# Interface substitutions in a minibinder against an SCP2 domain protein

The target was an SCP2 sterol-binding domain-containing protein from a Bacteroidota bacterium: MSYLWHMTLEEIQQAISERVARASDLRASVKFVLDGDKIIHVDTHQIPPKLSNEDKPADCTVRLSSDVFSDIISGRTSAATAFMFGKIKIEGNMSVALAISRLL

The starting design was a 74-residue minibinder: SPSVAEQIFDRLGERLRAAMRAPTKAERRRLVLEAQDTLLEELEEAEEAGELEEVFDDELIEEFFRQALEPVDQ

A model of the two together, with the target as the first chain:
């Protein structure tokens, strides 16, 4: 039985920032809604990408728990697997969702 | 008011959740591959009909399904 990974909002934001900054030519905005109320808004229209905790419009909104996000970031599961189990809800631009899923 | 692309991916999600209920790893794999074929067909048809407002990268779709086929929890 694996122990649940515990990441703070700050640690999740740092992981996203590092992933998005490295190898993406994505030009979009993505809003992660964690646990129903924690916002990480990522804007890749600029270099470096801008992260914020404001609840702003985005091209794609991705809803999941912080525990599931931690599992994805740590490699304990994949974004695809989490999606198949119904643990991720995606609204808006689906091509952006696919692009982000590869970076995580 | 979901876009055509959003509707297509909602149907993908339904098919993948059904695949996760398959009784064997082999049947799950078969159903996931069928879901991929159906997704590609629906996207192609929507594109030909001028109904897509997004451009999809085939490599990103392939990567998603490669991950979906991994035996992470079989």
């Amino acid at each position: 039985m694996s122990y649940l990974w515990h990441m703070t909002l700050e640690e999740i934001q740092q992981a996203i920032s590092e992933r998005v900054a490295r190898a993406s030519d994505l030009r979009a905005s993505v809003k992660f809604v964690l646990d129903g109320d924690k916002i990480i808004h990522v804007d890749t229209h600029q270099i470096p990408p801008k992260l914020s905790n404001e609840d702003k419009p985005a091209d794609c909104t991705v809803r999941l728990s912080s525990d599931v996000f931690s599992d994805i970031i740590s490699g304990r599961t994949s974004a695809a697997t989490a999606f198949m189990f119904g643990k991720i809800k995606i609204e808006g631009n689906m091509s952006v969702a696919l692009a982000i899923s590869r970076l995580l | 008011s979901p876009s055509v692309a959003e509707q297509i991916f909602d149907r993908l999600g339904e098919r993948l959740r059904a695949a996760m209920r398959a009784p064997t790893k082999a049947e799950r794999r078969r159903l996931v591959l069928e879901a991929q074929d159906t997704l590609l067909e629906e996207l192609e048809e929507a594109e030909e009909a001028g109904e897509l407002e997004e451009v999809f990268d085939d490599e990103l779709i392939e990567e998603f399904f490669r991950q979906a086929l991994e035996p992470v929890d079989q």

Binder helices 1 and 3 covered a hydrophobic target patch comprising A80, F83, M84, F85, M94, L98 and A99, bordered by S78 and R102. A binder loop met target N93, M94 and S95. All structures and binding outcomes were computational estimates, and none was measured.

Each mutant was compared with the template, the best design up to that point. Residues numbered 78 or higher belong to the target, and all others named here to the binder.

## A5V, E54D, F56V and D73N

E54 touched target N93 and hydrogen-bonded to the M94 and S95 backbone and the S95 side chain. F56 lay against M94, S95 and L98, A5 grazed M94, and D73 had no stable contact. For these substitutions, the predicted binding verdict was strongly unfavorable. The mutant could not be placed reliably, perhaps because the shortened loop side chains no longer reached their partners.

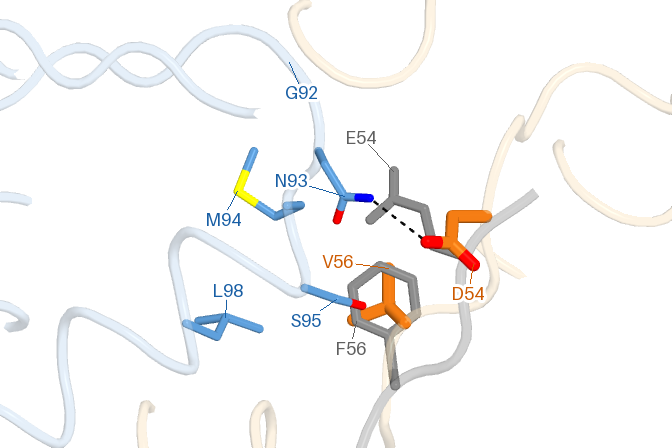
E54D and F56V near target N93, M94, S95 and L98, with old side chains gray, new ones orange and target residues blue. In every panel, a dashed line is a polar contact in that particular model; some don't hold up in repeat predictions, and the text doesn't count them.

## V32L and E54T

V32 only brushed target M84, whereas E54 bonded to M94 and S95. Computation for this pair gave much weaker binding. L32 remained peripheral, and T54 kept the N93 contact without the hydrogen bonds, making it the likelier cause.

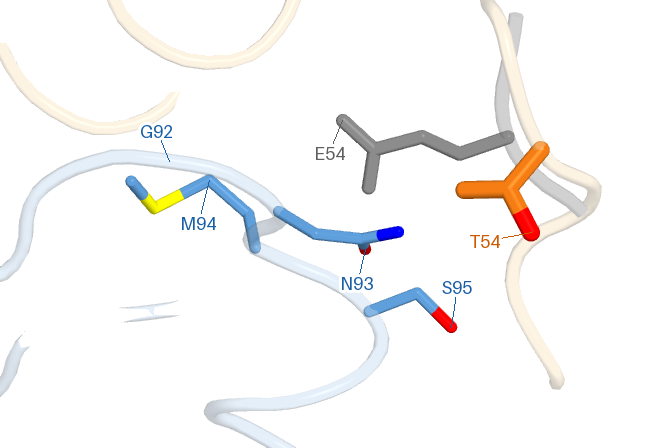
E54T beside target G92, N93, M94 and S95.

## G13A and E54W

G13 lay at the edge of target F83, and E54 against N93 to S95. Once both substitutions were introduced, the design became a far weaker binder in the prediction. No dependable pose emerged. An indole cannot accept hydrogen bonds as a carboxylate does, although the methyl added at 13 may also have interfered.

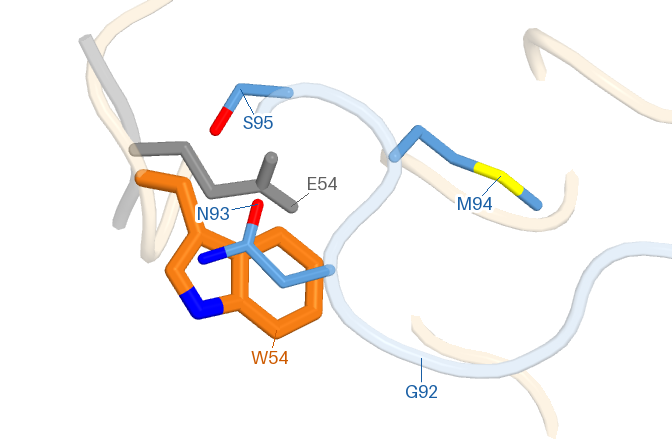
E54W with target residues G92 to S95.

## V55E and Q67E

V55 in the loop skimmed target S95, and Q67 in helix 3 rested on S78. The models indicated that these substitutions, if made, would probably improve binding. Both glutamates kept the earlier contacts, which therefore did not explain the gain. This mutant became the template.

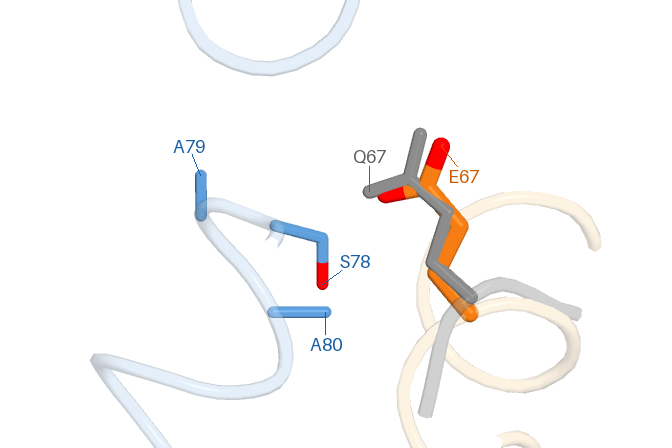
Q67E near target S78, A79 and A80.

## E54L

In the new template, E54 touched target N93 and M94 and retained its hydrogen bonds. For leucine here, the computed verdict was strongly unfavorable. No reliable complex was obtained. This single substitution isolated position 54 and suggested that a similarly sized hydrocarbon could not replace a carboxylate facing backbone amides and a serine hydroxyl.

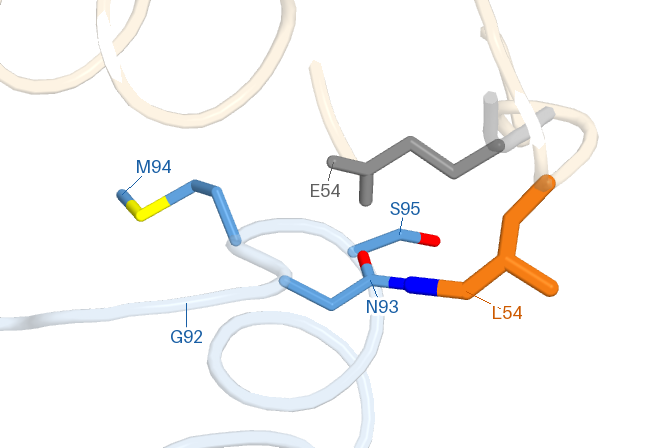
E54L alongside target N93, M94 and S95.

## E54A and E67F

E54 engaged target N93 to S95, and E67 contacted S78. The calculation for this pair returned much weaker binding. F67 still met S78, but A54 hardly reached N93 and S95. The E55 backbone gained a hydrogen bond to S95, while E6 lost contact with target E91 and F56 with L98. Truncating residue 54 may have shifted the surrounding interface.

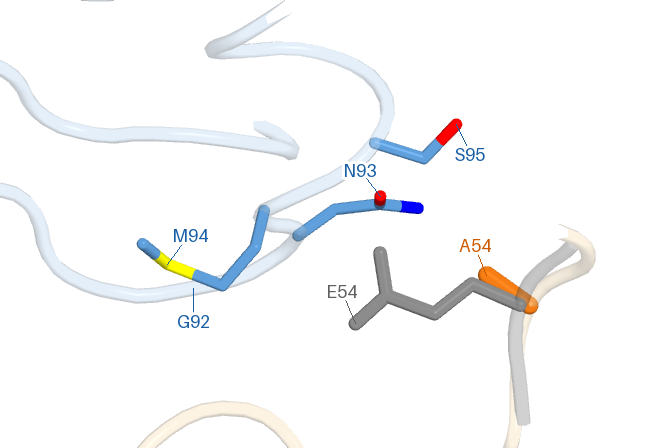
E54A near target G92 to S95.

## M20Y

M20 in helix 1 lay against target M84 and F85. With tyrosine introduced, the design became a weaker predicted binder. Y20 retained both partners and A5 settled against M94, so the contacts offered no clear explanation. Flexible methionine may have fitted better than a rigid ring.

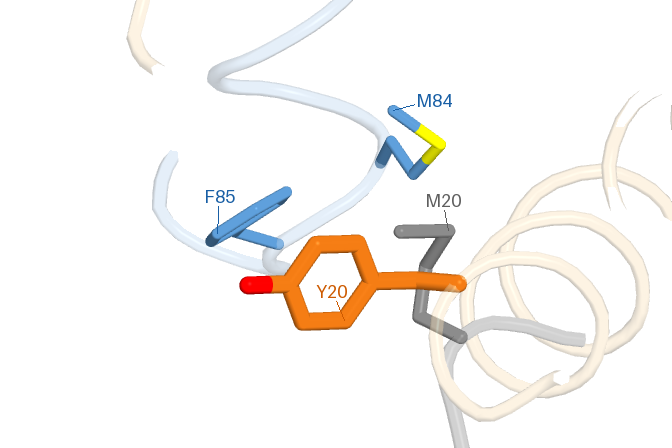
M20Y beside target M84 and F85.

## M20E, E55V, L60E and A68I

M20 covered target M84 and F85, and L60 touched L98, A99 and R102. E55 grazed S95, as A68 did A80 and M84. Were these substitutions made, binding would be expected to suffer severely. The mutant had no well-defined pose. A charge against the hydrophobic M84 and F85 was one plausible cause, but was not tested alone.

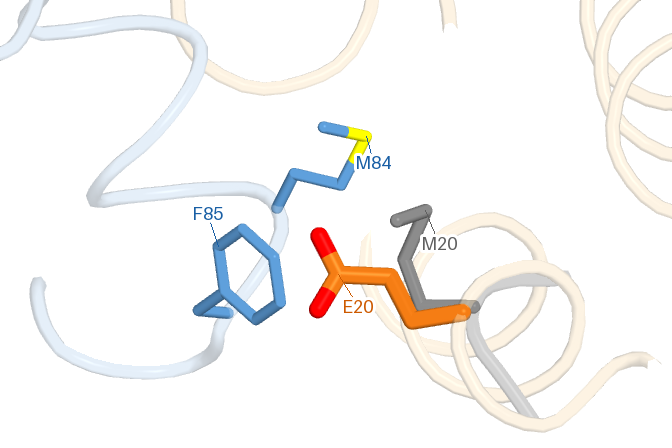
M20E near target M84 and F85, with the mutant superimposed on the template's pose.

## E54K and F64D

E54 bonded to target M94 and S95, while F64 in helix 3 sat among A80, F83 and L98. The modelled verdict on this pair was strongly unfavorable. No trustworthy placement was found. Lysine removed the hydrogen-bond acceptor at 54, and aspartate brought charge to a nonpolar surface, so either could have been responsible.

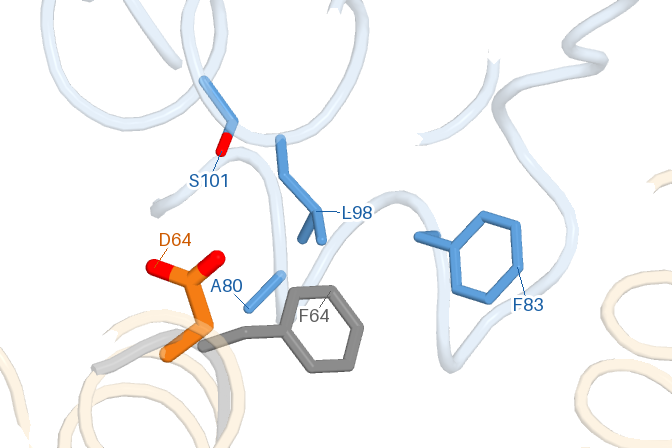
F64D overlaid on the template's pose, with target A80, F83, L98 and S101.

## F56Y

F56 in the loop contacted target M94, S95 and L98. Tighter binding was computed for F56Y, which was carried into the template. Y56 kept the same partners, and the E55 backbone gained a hydrogen bond to S95. E54 now rested against S95 but lost its hydrogen bonds, so these alone could not account for the preference for glutamate. The added hydroxyl may have favored a different seating of the loop.

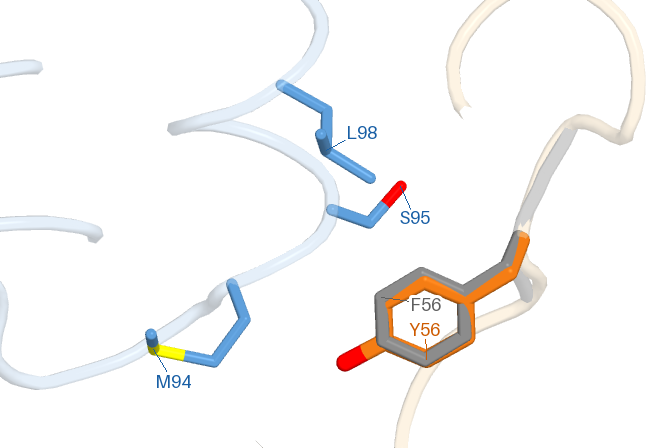
F56Y with target M94, S95 and L98.

## A5L, L12I, E54M and F64Q

A5 brushed target M94, L12 touched F83, E54 met N93 and S95, and F64 covered A80, F83 and L98. Once substituted at these positions, the design was predicted to bind far more weakly. Its position on the target was uncertain. Loss of the carboxylate at 54 or the ring at 64 offered a likely reason, though the helix 1 changes could have contributed.

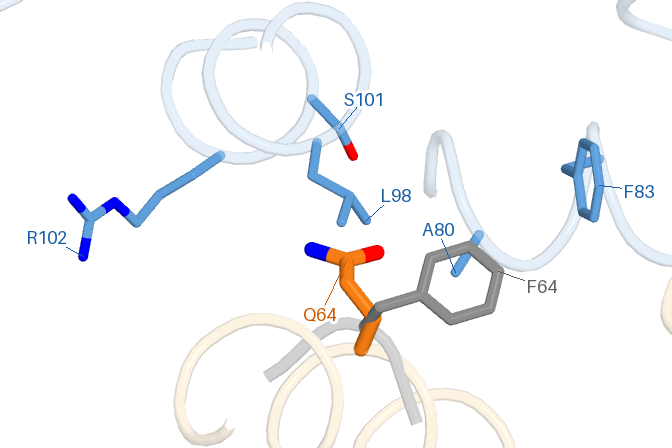
F64Q laid onto the template's pose, near target A80, F83 and L98.

## A5Y, L12F, F64W and A68V

L12 and F64 shared target F83, with F64 also reaching A80 and L98. A5 lightly touched M94, and A68 skimmed A80 and M84. If all were enlarged in this way, binding would probably be badly compromised, according to the models.

Y5, F12 and V68 packed against their predecessors' neighbors, and W64 added target A79 and a hydrogen bond to S101. In helix 1, F9 and R17 engaged F83, and D10 formed a salt bridge with target K89. However, E54 lost S95, and Y56 lost M94 and S95. The extra bulk may have levered the loop away, outweighing the new contacts.

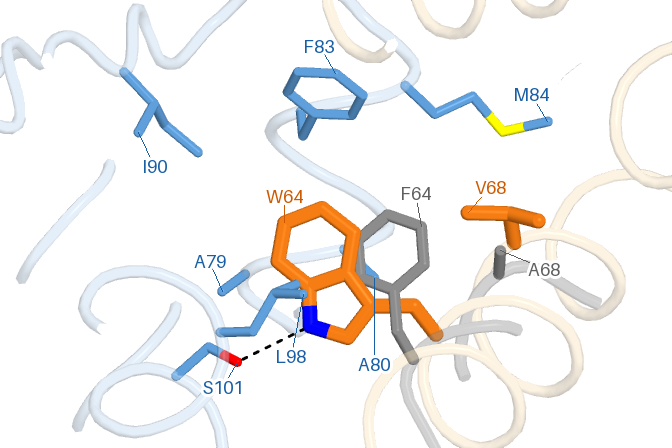
F64W and A68V among target A79, A80, F83, M84, L98 and S101.

## E53D, Y56F, L60D and P71Y

E53 had no persistent partner, and Y56 contacted target M94, S95 and L98. In helix 3, L60 touched L98, A99 and R102, and P71 met T81 and M84. For this combination, the predicted verdict was favorable, and the mutant became the template.

D60 gave up A99 but formed a salt bridge with R102, and Y71 extended its coverage to F85. Contacts at 53 and 56 were unchanged, while A5 closed on M94 and E54 regained hydrogen bonds to the target backbone. Charge pairing and broader aromatic packing plausibly helped, although no substitution was isolated.

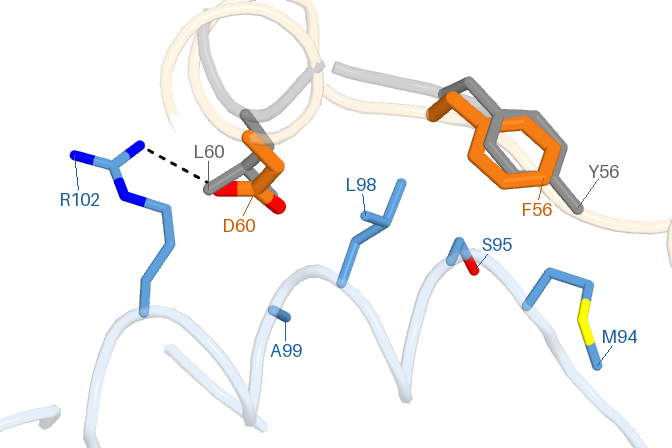
L60D and Y56F near target M94, S95, L98, A99 and R102.

## A68I and Y71H

A68 touched target M84, and Y71 spanned T81, M84 and F85. Computed binding was essentially unaltered by this pair, and the template was retained. I68 added A80, H71 kept the tyrosine's partners, and R17 hydrogen-bonded to the M84 backbone. This end of helix 3 appeared tolerant, unless opposing effects cancelled.

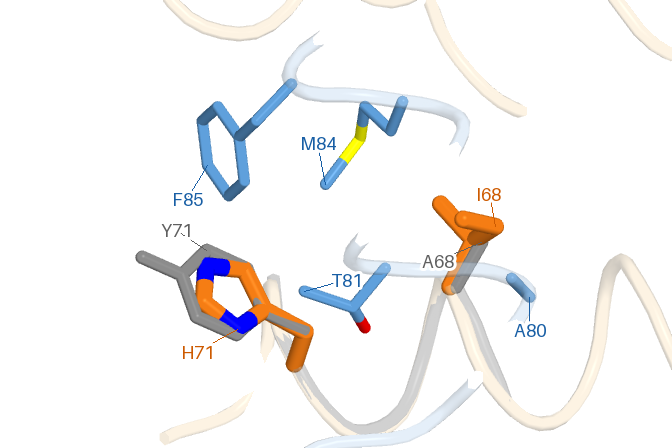
Y71H and A68I with target A80, T81, M84 and F85.

## E6D, D60Q, E67I and Y71W

E6 in helix 1 touched target E91 and M94 and hydrogen-bonded to the G92 backbone. D60 paired with R102, E67 met S78, and Y71 covered T81, M84 and F85. With these substitutions in place, the design became a much weaker modelled binder. No convincing pose remained. Neutralizing residue 60 or shortening residue 6 may have removed a polar anchor, but the individual effects were unresolved.

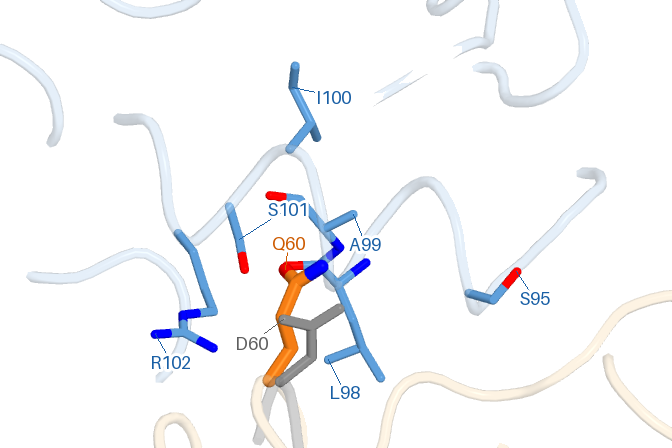
D60Q superimposed on the template's pose, beside target L98, A99 and R102.

## G13N and D60N

G13 scarcely reached target F83, while D60 contacted L98 and paired with R102. If both became asparagine, binding would be expected to deteriorate sharply. The complex could not be modelled with confidence. An amide cannot preserve the salt bridge, but crowding near F83 was also possible, since the mutant containing G13A had fared poorly too.

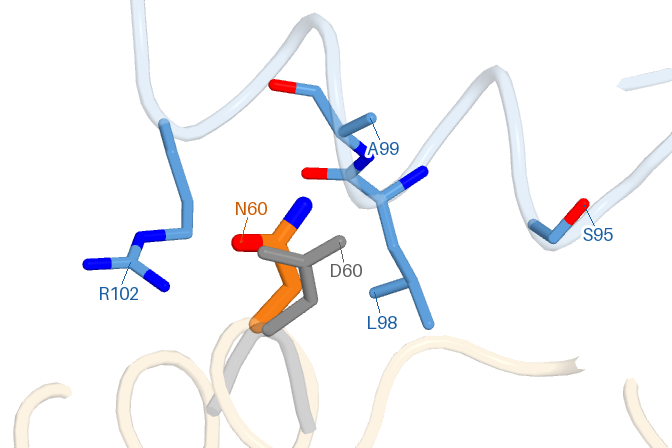
D60N laid onto the template's pose, with target S95, L98, A99 and R102.

## E6D and F56Y

E6 engaged target E91, G92 and M94, and F56 lay on M94, S95 and L98. The computed verdict for this pair was strongly unfavorable. Y56 kept its partners, but D6 only grazed G92 and M94. A5 lost its packing on M94, and E55 its backbone bond to S95, while E59 exchanged a backbone hydrogen bond to R102 for a salt bridge. Because F56Y had helped alone, the shorter reach of D6 seemed the likelier cause, although the template had since changed.

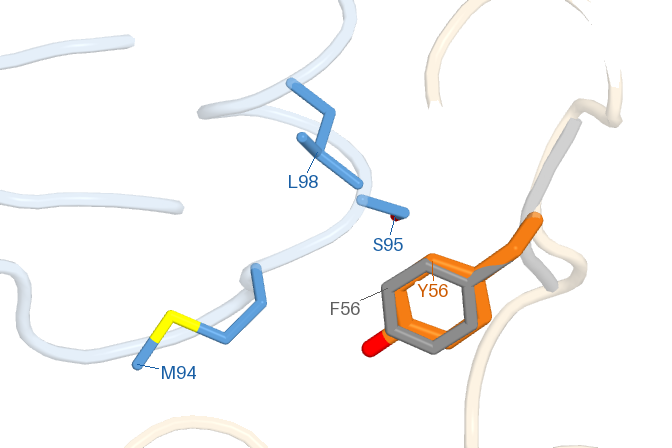
F56Y beside target M94, S95 and L98.

## Final design and the preferences of the site

The best design carried E53D, V55E, L60D, Q67E and P71Y, and was predicted to bind far better than the start: SPSVAEQIFDRLGERLRAAMRAPTKAERRRLVLEAQDTLLEELEEAEEAGELDEEFDDEDIEEFFREALEYVDQ

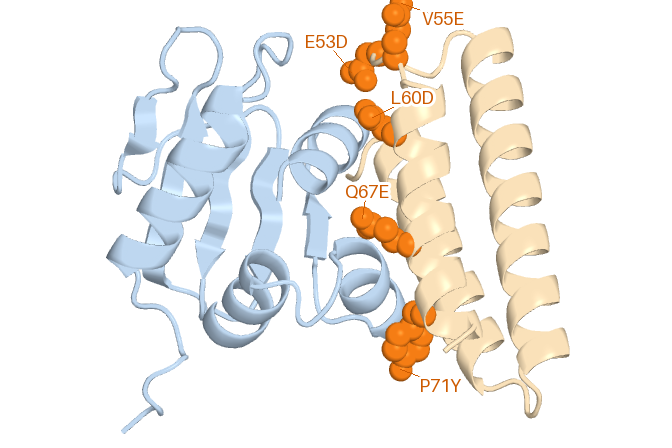
The final complex, with the target pale blue, the binder pale orange and side chains differing from the start shown as orange spheres.

The predictions favored a hydrophobic center of moderate bulk. Binder F9 and F56 covered target M94 and L98, L12 and L16 met F83, and F64 lay among A80, F83 and L98. Methionine was preferred to tyrosine at 20, against M84 and F85. Phenylalanine and tyrosine at 56 each appeared in improved designs, and tyrosine or histidine at 71 covered T81, M84 and F85.

Around this center, the favored designs placed acidic side chains: glutamate at 54 against target N93 to S95, glutamate at 6 reaching the G92 backbone, and aspartate at 60 opposite R102. Support was firmest for E54, since every mutant that replaced it did far worse, including a single substitution. The roles of E6 and D60 were inferred from combinations, and E55 and E67 helped as a pair for no evident structural reason.

The predictions argued against replacing E54 and, less directly, against shortening E6, neutralizing D60, adding a side chain at G13, placing charged or polar residues at 20 or 64, or enlarging several central residues at once.